Biochemist: The target is Translation machinery-associated protein 22, from Agaricomycetidae.

Target sequence: MASQISIRRIERNRRKFVTAVHGLEEFEIDLKKAAKFLAQKFATGASVTKNPQGQDEIVVQGDVSNEILELIENNTGLFKGVPAANVEIVEEKKKKGE

Starting minibinder: SPLEEARARRIVAQIVEFFRSIGFSEEFLENVRRTFLRLARRYRSRRDFVEELIDRIKAFIKSEEERRRYAPLFRVLRRYAEEGEQ

Predicted starting complex, target first:
């Protein structure tokens, strides 16, 4: 099975979003360099973190899921060679209270 | 409104000029302008907009000493938010 790249658009509340990108390491992308590039490109915070499954992902402050997809589609910079067909945008809304 | 948009553009321009004054590249400055103007369209209140701007700007502060350099900018942003509460 081909690996999927997921771009999760996470609404933390009605005005705050976080974008989490998982799967890029399968395409020989240095995740730390990618996070730095995204931070500069979107003028925001971005870092490599672990998801609940213990896998690395890039978390970017803000709602930039479509913009990251566009970077991939256009083969921009570090995303050169990443197949846009393998990208899935997932919308999530975090609810308060467990 | 055209007036509120003009005010948001002025605030973003002040942020851009601040980043220029401390040595950020023209490419980064254009990223700031484009991204922060987009944010202005997303928020109905200046308070919410300014909170997001400050959060994003803080990502580029490397030390507590450097944080003091940002204080005048944050004061400008907070004043802009306060004026919207009138």
């Amino acid at each position: 099975m081909a690996s999927q790249i997921s771009i999760r658009r996470i609404e933390r509340n009605r005005r705050k979003f976080v974008t989490a990108v998982h799967g890029l390491e399968e395409f020989e992308i240095d995740l730390k360099k990618a996070a730095k590039f995204l931070a500069q490109k979107f003028a925001t915070g971005a870092s490599v973190t672990k998801n609940p499954q213990g896998q690395d992902e890039i978390v970017v402050q803000g709602d930039v899921s479509n913009e990251i997809l566009e970077l991939i589609e256009n083969n921009t910079g570090l995303f050169k060679g990443v197949p846009a067909a393998n990208v899935e945008i997932v919308e999530e809304k975090k609810k308060k209270g467990e | 409104s055209p007036l509120e948009e003009a005010r948001a553009r002025r605030i973003v321009a002040q942020i851009v000029e601040f980043f220029r004054s401390i040595g950020f590249s023209e490419e980064f400055l254009e990223n700031v302008r484009r991204t922060f103007l987009r944010l202005a369209r997303r928020y109905r209140s200046r308070r919410d907009f300014v909170e997001e701007l400050i959060d994003r700007i803080k990502a580029f502060i490397k030390s507590e000493e450097e944080r003091r350099r940002y204080a005048p900018l944050f004061r400008v942003l907070r004043r802009y938010a306060e004026e919207g509460e009138q």

Structural biologist: All structures and binding effects here are model predictions, not experimental results.

Biochemist: What happens if the binder takes tyrosine 43 to tryptophan and arginine 56 to glutamate?

Structural biologist: Computed binding goes down sharply. Originally, the binder's loop residue Tyr43 hydrogen-bonds to the backbone of target Arg15, and Arg56 in helix 3 rests against target Thr44. The mutant cannot be placed reliably, so either added bulk or reversed charge could be responsible. The starting design remains the current lead.

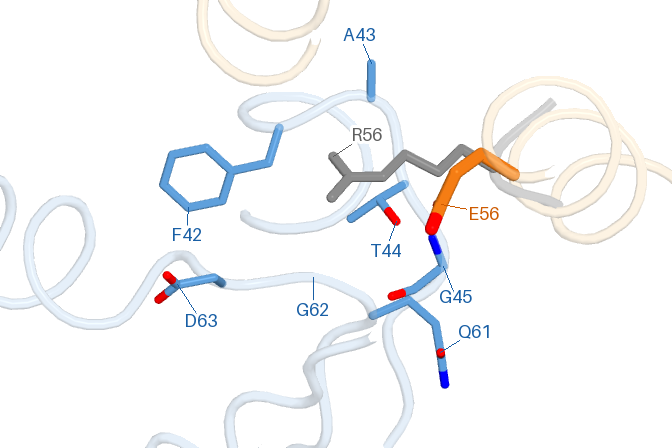
Arginine 56 to glutamate near target Phe42 and Thr44, overlaid on the earlier pose, with the old side chain gray, the new orange and the target blue. Dashes in these pictures mark polar contacts in a single prediction; the text follows the consensus of the predictions, so the two can differ.

Biochemist: How about asparagine 31 to histidine, arginine 34 to lysine and aspartate 48 to glutamate?

Structural biologist: That ranks far lower, with no dependable binding position. In the current lead, Asn31 and Arg34 in helix 2 hydrogen-bond to the target backbone at Gln40 and Lys41, while Asp48 in helix 3 pairs with target Arg15. The charges are largely preserved, which suggests that shape and reach matter.

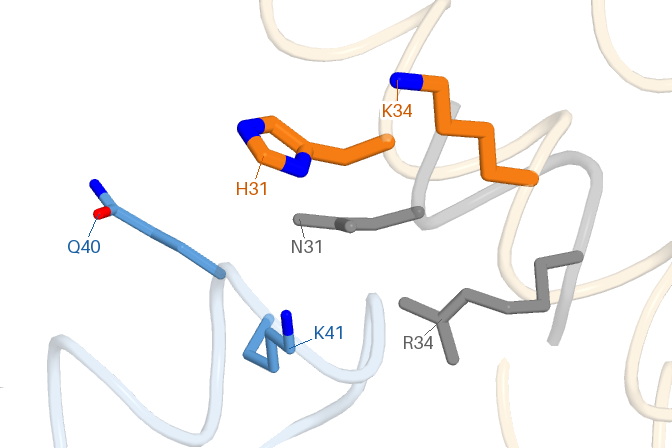
Asparagine 31 to histidine and arginine 34 to lysine, beside target Gln40 and Lys41.

Biochemist: And glutamate 51 to aspartate with arginine 56 to lysine?

Structural biologist: The modelled interface deteriorates badly, leaving the new contacts uncertain. A shorter acid may miss the salt bridge from binder Glu51 to target Arg15, and lysine lacks arginine's flat guanidinium group, which may matter beside target Thr44.

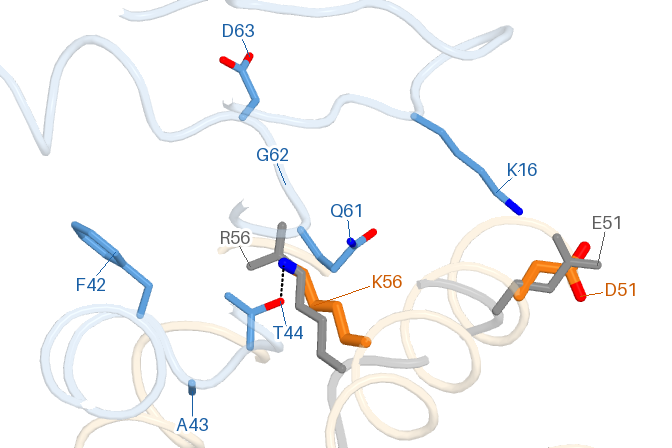
Arginine 56 to lysine and glutamate 51 to aspartate, with target Lys16 and Thr44.

Biochemist: What about asparagine 31 to glutamine, phenylalanine 36 to tyrosine, arginine 42 to alanine and aspartate 55 to glutamine?

Structural biologist: This mutant ranks much lower. Salt bridges from binder Arg42 to target Asp63 and binder Asp55 to target Lys16 disappear, as do hydrogen bonds from binder positions 31, 34 and 43. Among the gains, Tyr36 and Gln55 bond to the target backbone at Ala43 and Phe17, but apparently cannot compensate.

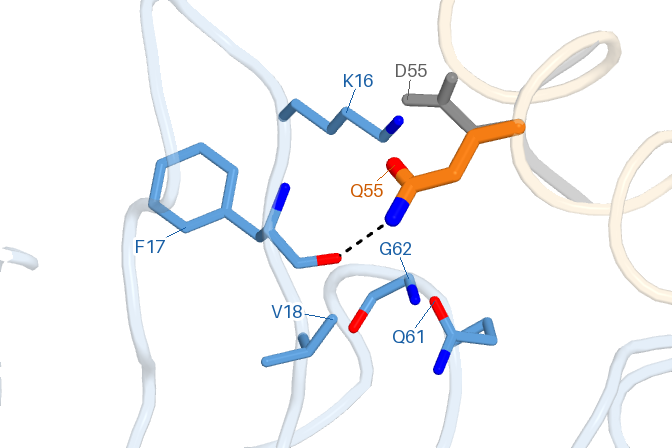
Aspartate 55 to glutamine near target Lys16 and Phe17, with the old binder overlaid on the new pose.

Biochemist: Suppose we change phenylalanine 36 to leucine, arginine 42 to leucine and aspartate 48 to proline?

Structural biologist: Computed binding falls steeply, and no clear docking emerges. Leucine and proline cannot make the former salt bridges to target Asp63 and Arg15. Proline may also distort helix 3, while Leu36 offers target Ala43 less surface than the ring does.

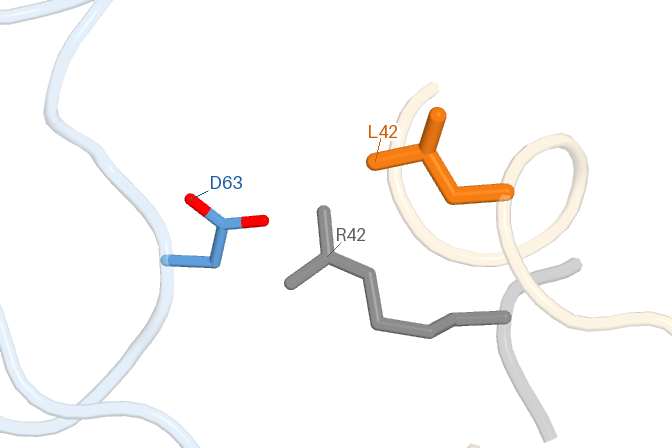
Arginine 42 to leucine, beside target Asp63.

Biochemist: What comes of arginine 42 to proline, glutamate 52 to arginine, aspartate 55 to serine and arginine 56 to leucine?

Structural biologist: It ranks far lower, with an uncertain placement. The current lead's Glu52 and Asp55, both in helix 3, pair with target Lys16. Removing those acids and adding a positive charge could turn attraction into repulsion, and Pro42 may disturb the end of helix 2.

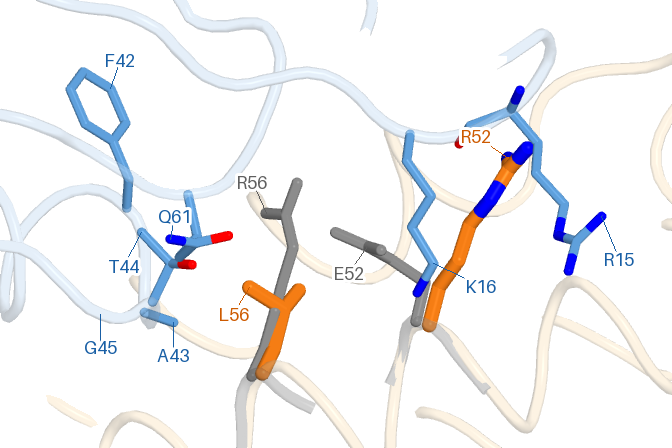
Arginine 56 to leucine and glutamate 52 to arginine near target Lys16 and Thr44, overlaid on the earlier pose.

Biochemist: And tyrosine 43 to phenylalanine, glutamate 51 to glutamine, glutamate 52 to methionine and phenylalanine 60 to leucine?

Structural biologist: The modelled interface deteriorates severely. The mutations remove the hydroxyl near the backbone of target Arg15, charges facing target Arg15 and Lys16, and a ring covering target Ala43 and Thr44. Without a trustworthy structure, I cannot separate those losses.

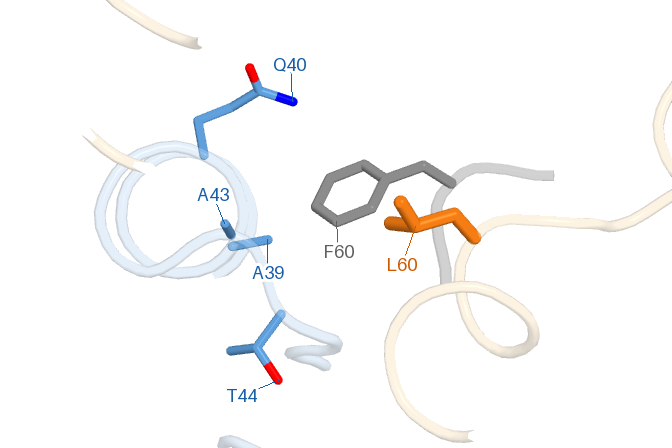
Phenylalanine 60 to leucine near target Ala43 and Thr44, overlaid on the earlier pose.

Biochemist: How do phenylalanine 28 to leucine, valine 32 to proline, arginine 38 to lysine and phenylalanine 60 to tyrosine fare?

Structural biologist: Computed binding goes far down, and the arrangement is unresolved. In the current lead, Phe28, Val32 and Phe60 surround target Ala43, while Arg38 pairs with target Glu67. Proline within helix 2 could disrupt that hydrophobic cluster, as could altering either ring.

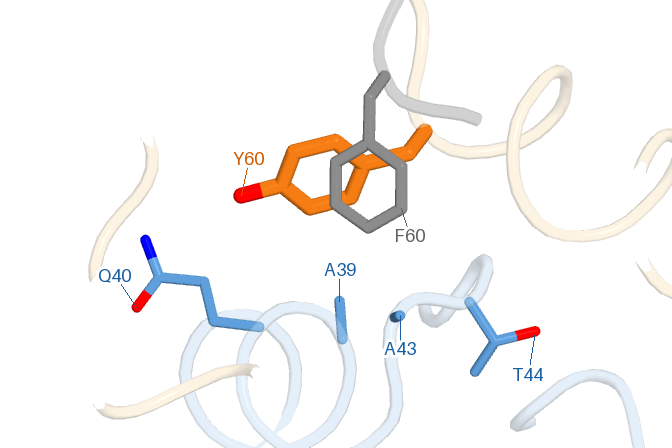
Phenylalanine 60 to tyrosine, beside target Ala43 and Thr44.

Biochemist: What about phenylalanine 28 to alanine, glutamate 52 to aspartate and arginine 56 to leucine?

Structural biologist: This ranks far below the current lead and finds no convincing fit. Alanine probably cannot replace the ring lying against target Gln40 and Ala43, and the other mutations shorten side chains that reach target Lys16 and Thr44.

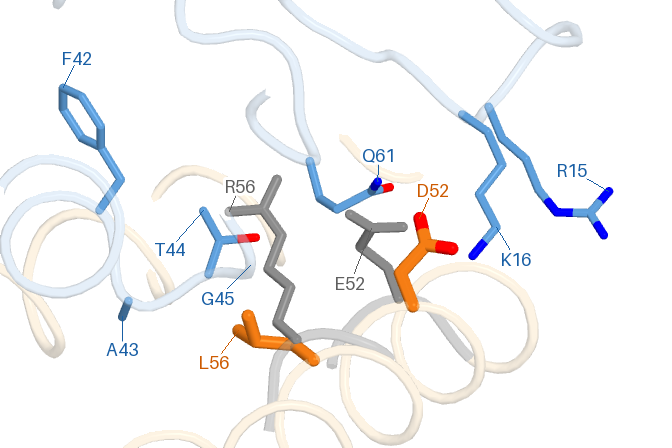
Arginine 56 to leucine and glutamate 52 to aspartate near target Lys16 and Thr44, overlaid on the earlier pose.

Biochemist: And aspartate 48 to threonine with glutamate 51 to arginine?

Structural biologist: Computed binding drops heavily. Both original acids form salt bridges with target Arg15. The mutant's contacts are uncertain, but an arginine in place of that acidic patch plausibly repels this basic part of the target.

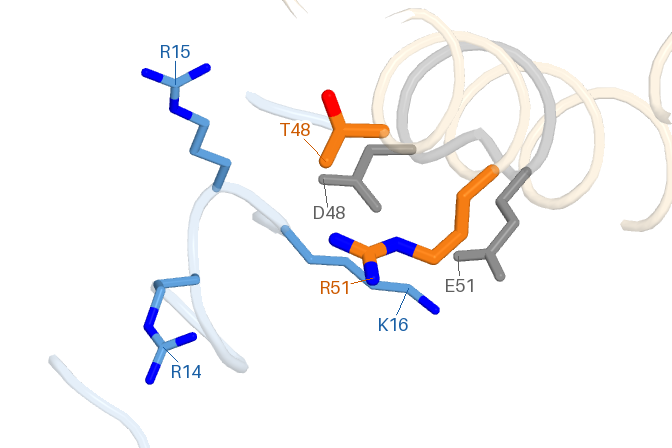
Glutamate 51 to arginine and aspartate 48 to threonine, with target Arg14, Arg15 and Lys16.

Biochemist: What happens with threonine 35 to serine and glutamate 82 to arginine?

Structural biologist: It ranks higher and becomes the current lead. In helix 2, Thr35 leans on target Phe42, whereas Ser35 hydrogen-bonds to its backbone, perhaps because losing the methyl lets the hydroxyl approach. Binder Arg82 in helix 4 makes no lasting contact, though it could contribute indirectly. The gain comes despite losing binder Arg34's hydrogen bond and Glu51's salt bridge.

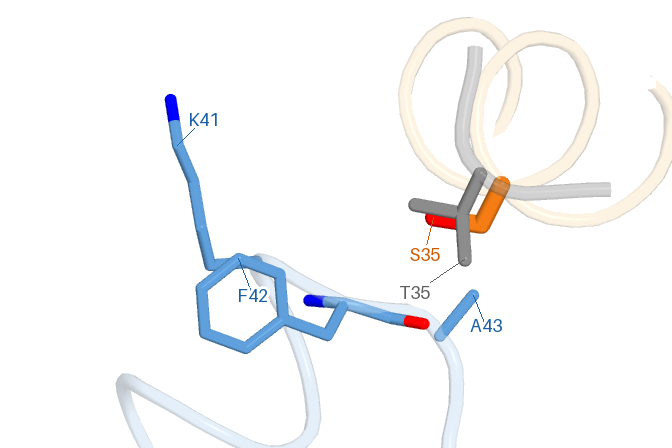
Threonine 35 to serine, beside target Lys41, Phe42 and Ala43.

Biochemist: How about phenylalanine 28 to histidine and glutamate 51 to tryptophan?

Structural biologist: The modelled interface deteriorates greatly and has no reliable geometry. Binder Glu51 now only grazes target Lys16, so I suspect the more polar ring at position 28 suits target Ala43 poorly, although tryptophan's bulk could also interfere.

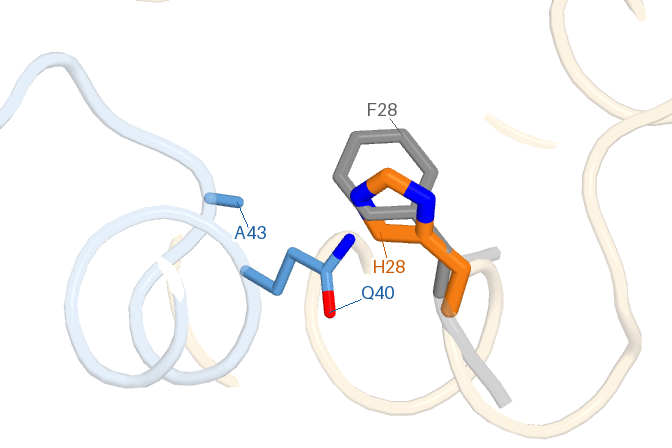
Phenylalanine 28 to histidine, beside target Gln40 and Ala43.

Biochemist: And asparagine 31 to proline with serine 35 to threonine?

Structural biologist: That ranks much lower, without a settled position. The replaced residues hydrogen-bond to the target backbone at Gln40 and Phe42. Since the starting binder accommodates Thr35, proline is the likelier cause: it cannot donate a hydrogen bond and may bend helix 2.

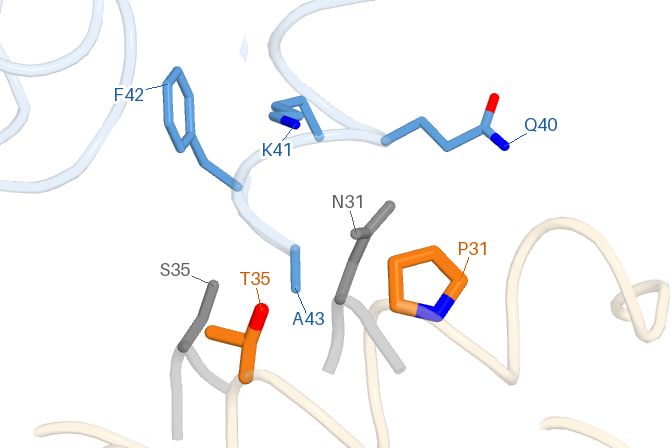
Asparagine 31 to proline and serine 35 to threonine, along target Gln40 to Ala43.

Biochemist: What of valine 32 to tryptophan, phenylalanine 36 to tyrosine, glutamate 52 to tryptophan and aspartate 55 to glutamate?

Structural biologist: Computed binding goes down drastically, and the docking is unclear. Tryptophan may be too large where binder Val32 meets target Ala43, and the helix 3 mutations alter both acids paired with target Lys16. Tyrosine's own effect cannot be read here.

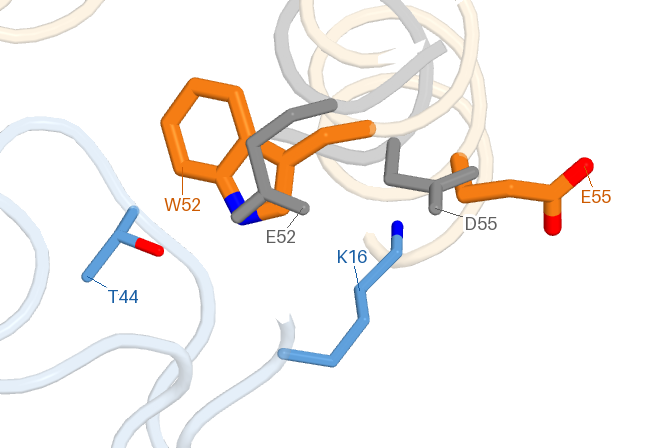
Glutamate 52 to tryptophan and aspartate 55 to glutamate near target Lys16 and Thr44, overlaid on the earlier pose.

Biochemist: Suppose we change isoleucine 11 to leucine, arginine 34 to glutamate and phenylalanine 36 to tyrosine?

Structural biologist: The modelled interface improves, and all three carry forward. Binder Glu34 replaces a like charge near target Lys41 with a salt bridge. Where Phe36 only brushes target Ala43, Tyr36 sits against it and hydrogen-bonds to its backbone. Either may help, while Leu11 in helix 1 has no stable target contact. Elsewhere, binder Arg38 gains a salt bridge to target Glu70, but Tyr43 loses its hydrogen bond and Glu52 its salt bridge.

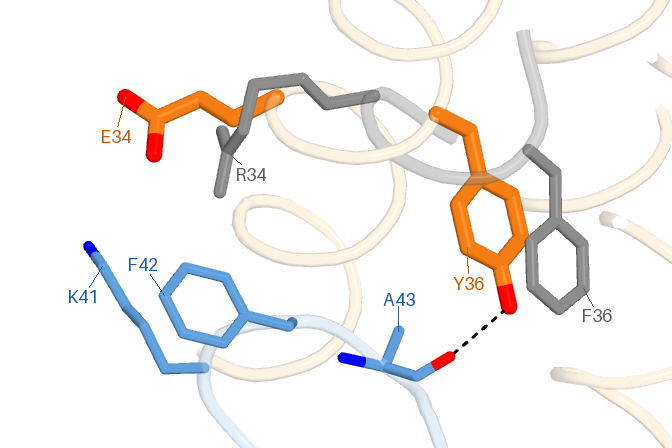
Phenylalanine 36 to tyrosine and arginine 34 to glutamate, with target Lys41 and Ala43.

Biochemist: What about asparagine 31 to methionine and glutamate 51 to lysine?

Structural biologist: The mutant ranks far lower and cannot be positioned with confidence. Methionine lacks the amide that bonds to the backbone of target Gln40, and lysine may be repelled by nearby target Lys16.

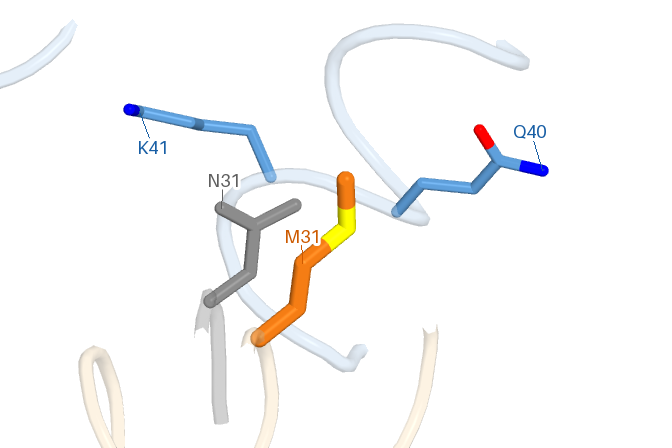
Asparagine 31 to methionine, beside target Gln40 and Lys41.

Biochemist: And valine 32 to alanine, tyrosine 43 to lysine, arginine 79 to glutamate and tyrosine 80 to phenylalanine?

Structural biologist: Computed binding goes up, making this the current lead, though the mutated residues' contacts do not explain why. Ala32 touches target Ala43 less than valine does, Lys43 only skims the target, as tyrosine does, and positions 79 and 80 in helix 4 make no persistent contact. A subtle repositioning may help: binder Glu52 trades its hydrogen bond with target Gln61 for one to the backbone of target Asp63 and settles against target Gly62. Meanwhile, binder Glu34 loses its salt bridge.

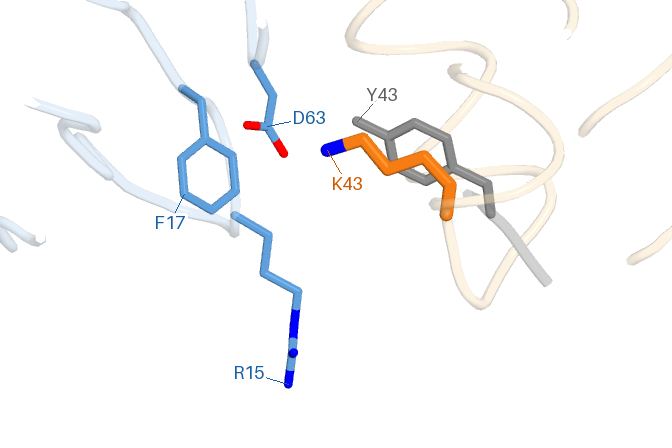
Tyrosine 43 to lysine, with target Arg15, Phe17 and Asp63.

Biochemist: How do asparagine 31 to valine, aspartate 48 to tyrosine and arginine 56 to methionine fare?

Structural biologist: The modelled interface deteriorates sharply, leaving no credible arrangement. The current lead's Asn31 and Arg56 hydrogen-bond to the target backbone at Gln40 and Phe42, which these nonpolar side chains cannot do. Tyrosine may also crowd target Arg15.

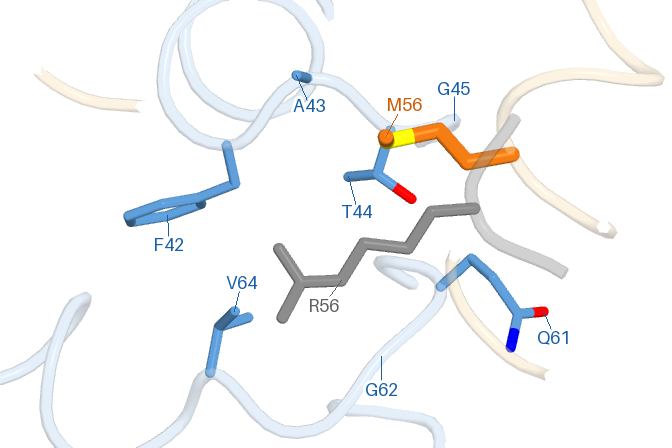
Arginine 56 to methionine near target Phe42 and Thr44, overlaid on the earlier pose.

Biochemist: And asparagine 31 to glutamine with arginine 56 to asparagine?

Structural biologist: It ranks lower, so neither is kept. Binder Gln31 hydrogen-bonds to target Lys41, and Asn56 bonds to target Gln61 while still touching Thr44. These seem poorer substitutes for the bonds to the target backbone at Gln40 and Phe42. Binder Ser35 gains a bond to the backbone of target Lys41, but Arg38 loses its salt bridge to target Glu70.

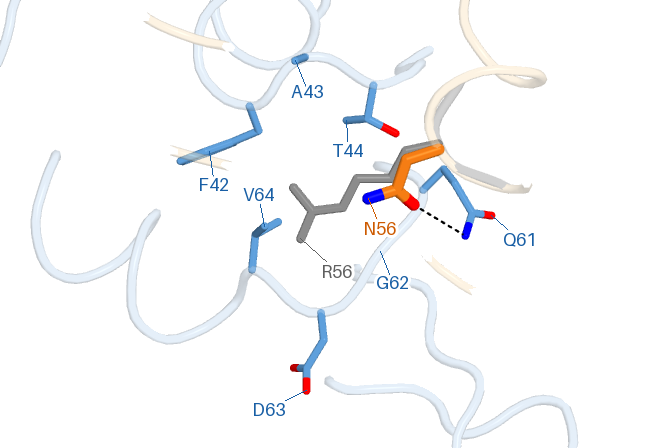
Arginine 56 to asparagine, with target Phe42, Thr44 and Gln61.

Biochemist: Which design is best overall?

Structural biologist: The current lead, which ranks far higher than the start and has a confidently predicted interface. It carries Leu11, Ala32, Glu34, Ser35, Tyr36, Lys43, Glu79, Phe80 and Arg82.

Final sequence: SPLEEARARRLVAQIVEFFRSIGFSEEFLENARESYLRLARRKRSRRDFVEELIDRIKAFIKSEEERRRYAPLFRVLREFAREGEQ

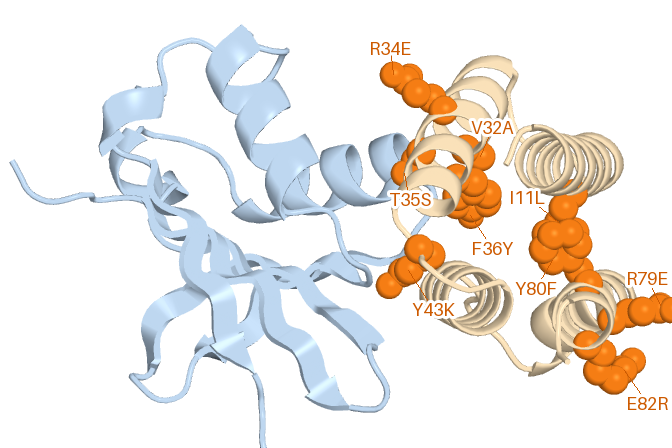
The final complex, with the target pale blue, the binder pale orange and side chains that differ from the start as orange spheres.

Biochemist: So what does this target want from a binder?

Structural biologist: The predictions favor helices 2 and 3 gripping the target from Gln40 to Thr44. The binder's aromatic Phe28, Tyr36 and Phe60 surround target Ala43, a small Ser35 fits against target Phe42, and Asn31, Tyr36 and Arg56 hydrogen-bond to the backbone of that stretch.

Around this core, they favor complementary charges. Binder Arg38 and Arg42 face the target's acidic Asp63, Glu67 and Glu70, while binder Asp48 and Asp55 meet target Arg15 and Lys16. Binder Glu52 reaches the backbone of target Asp63.

They disfavor prolines in the contacting helices, shrinking the rings, removing helix 3's acids, and replacing Asn31 or Arg56, even conservatively. Every mutant combines mutations, however, so each preference for a single position remains an inference.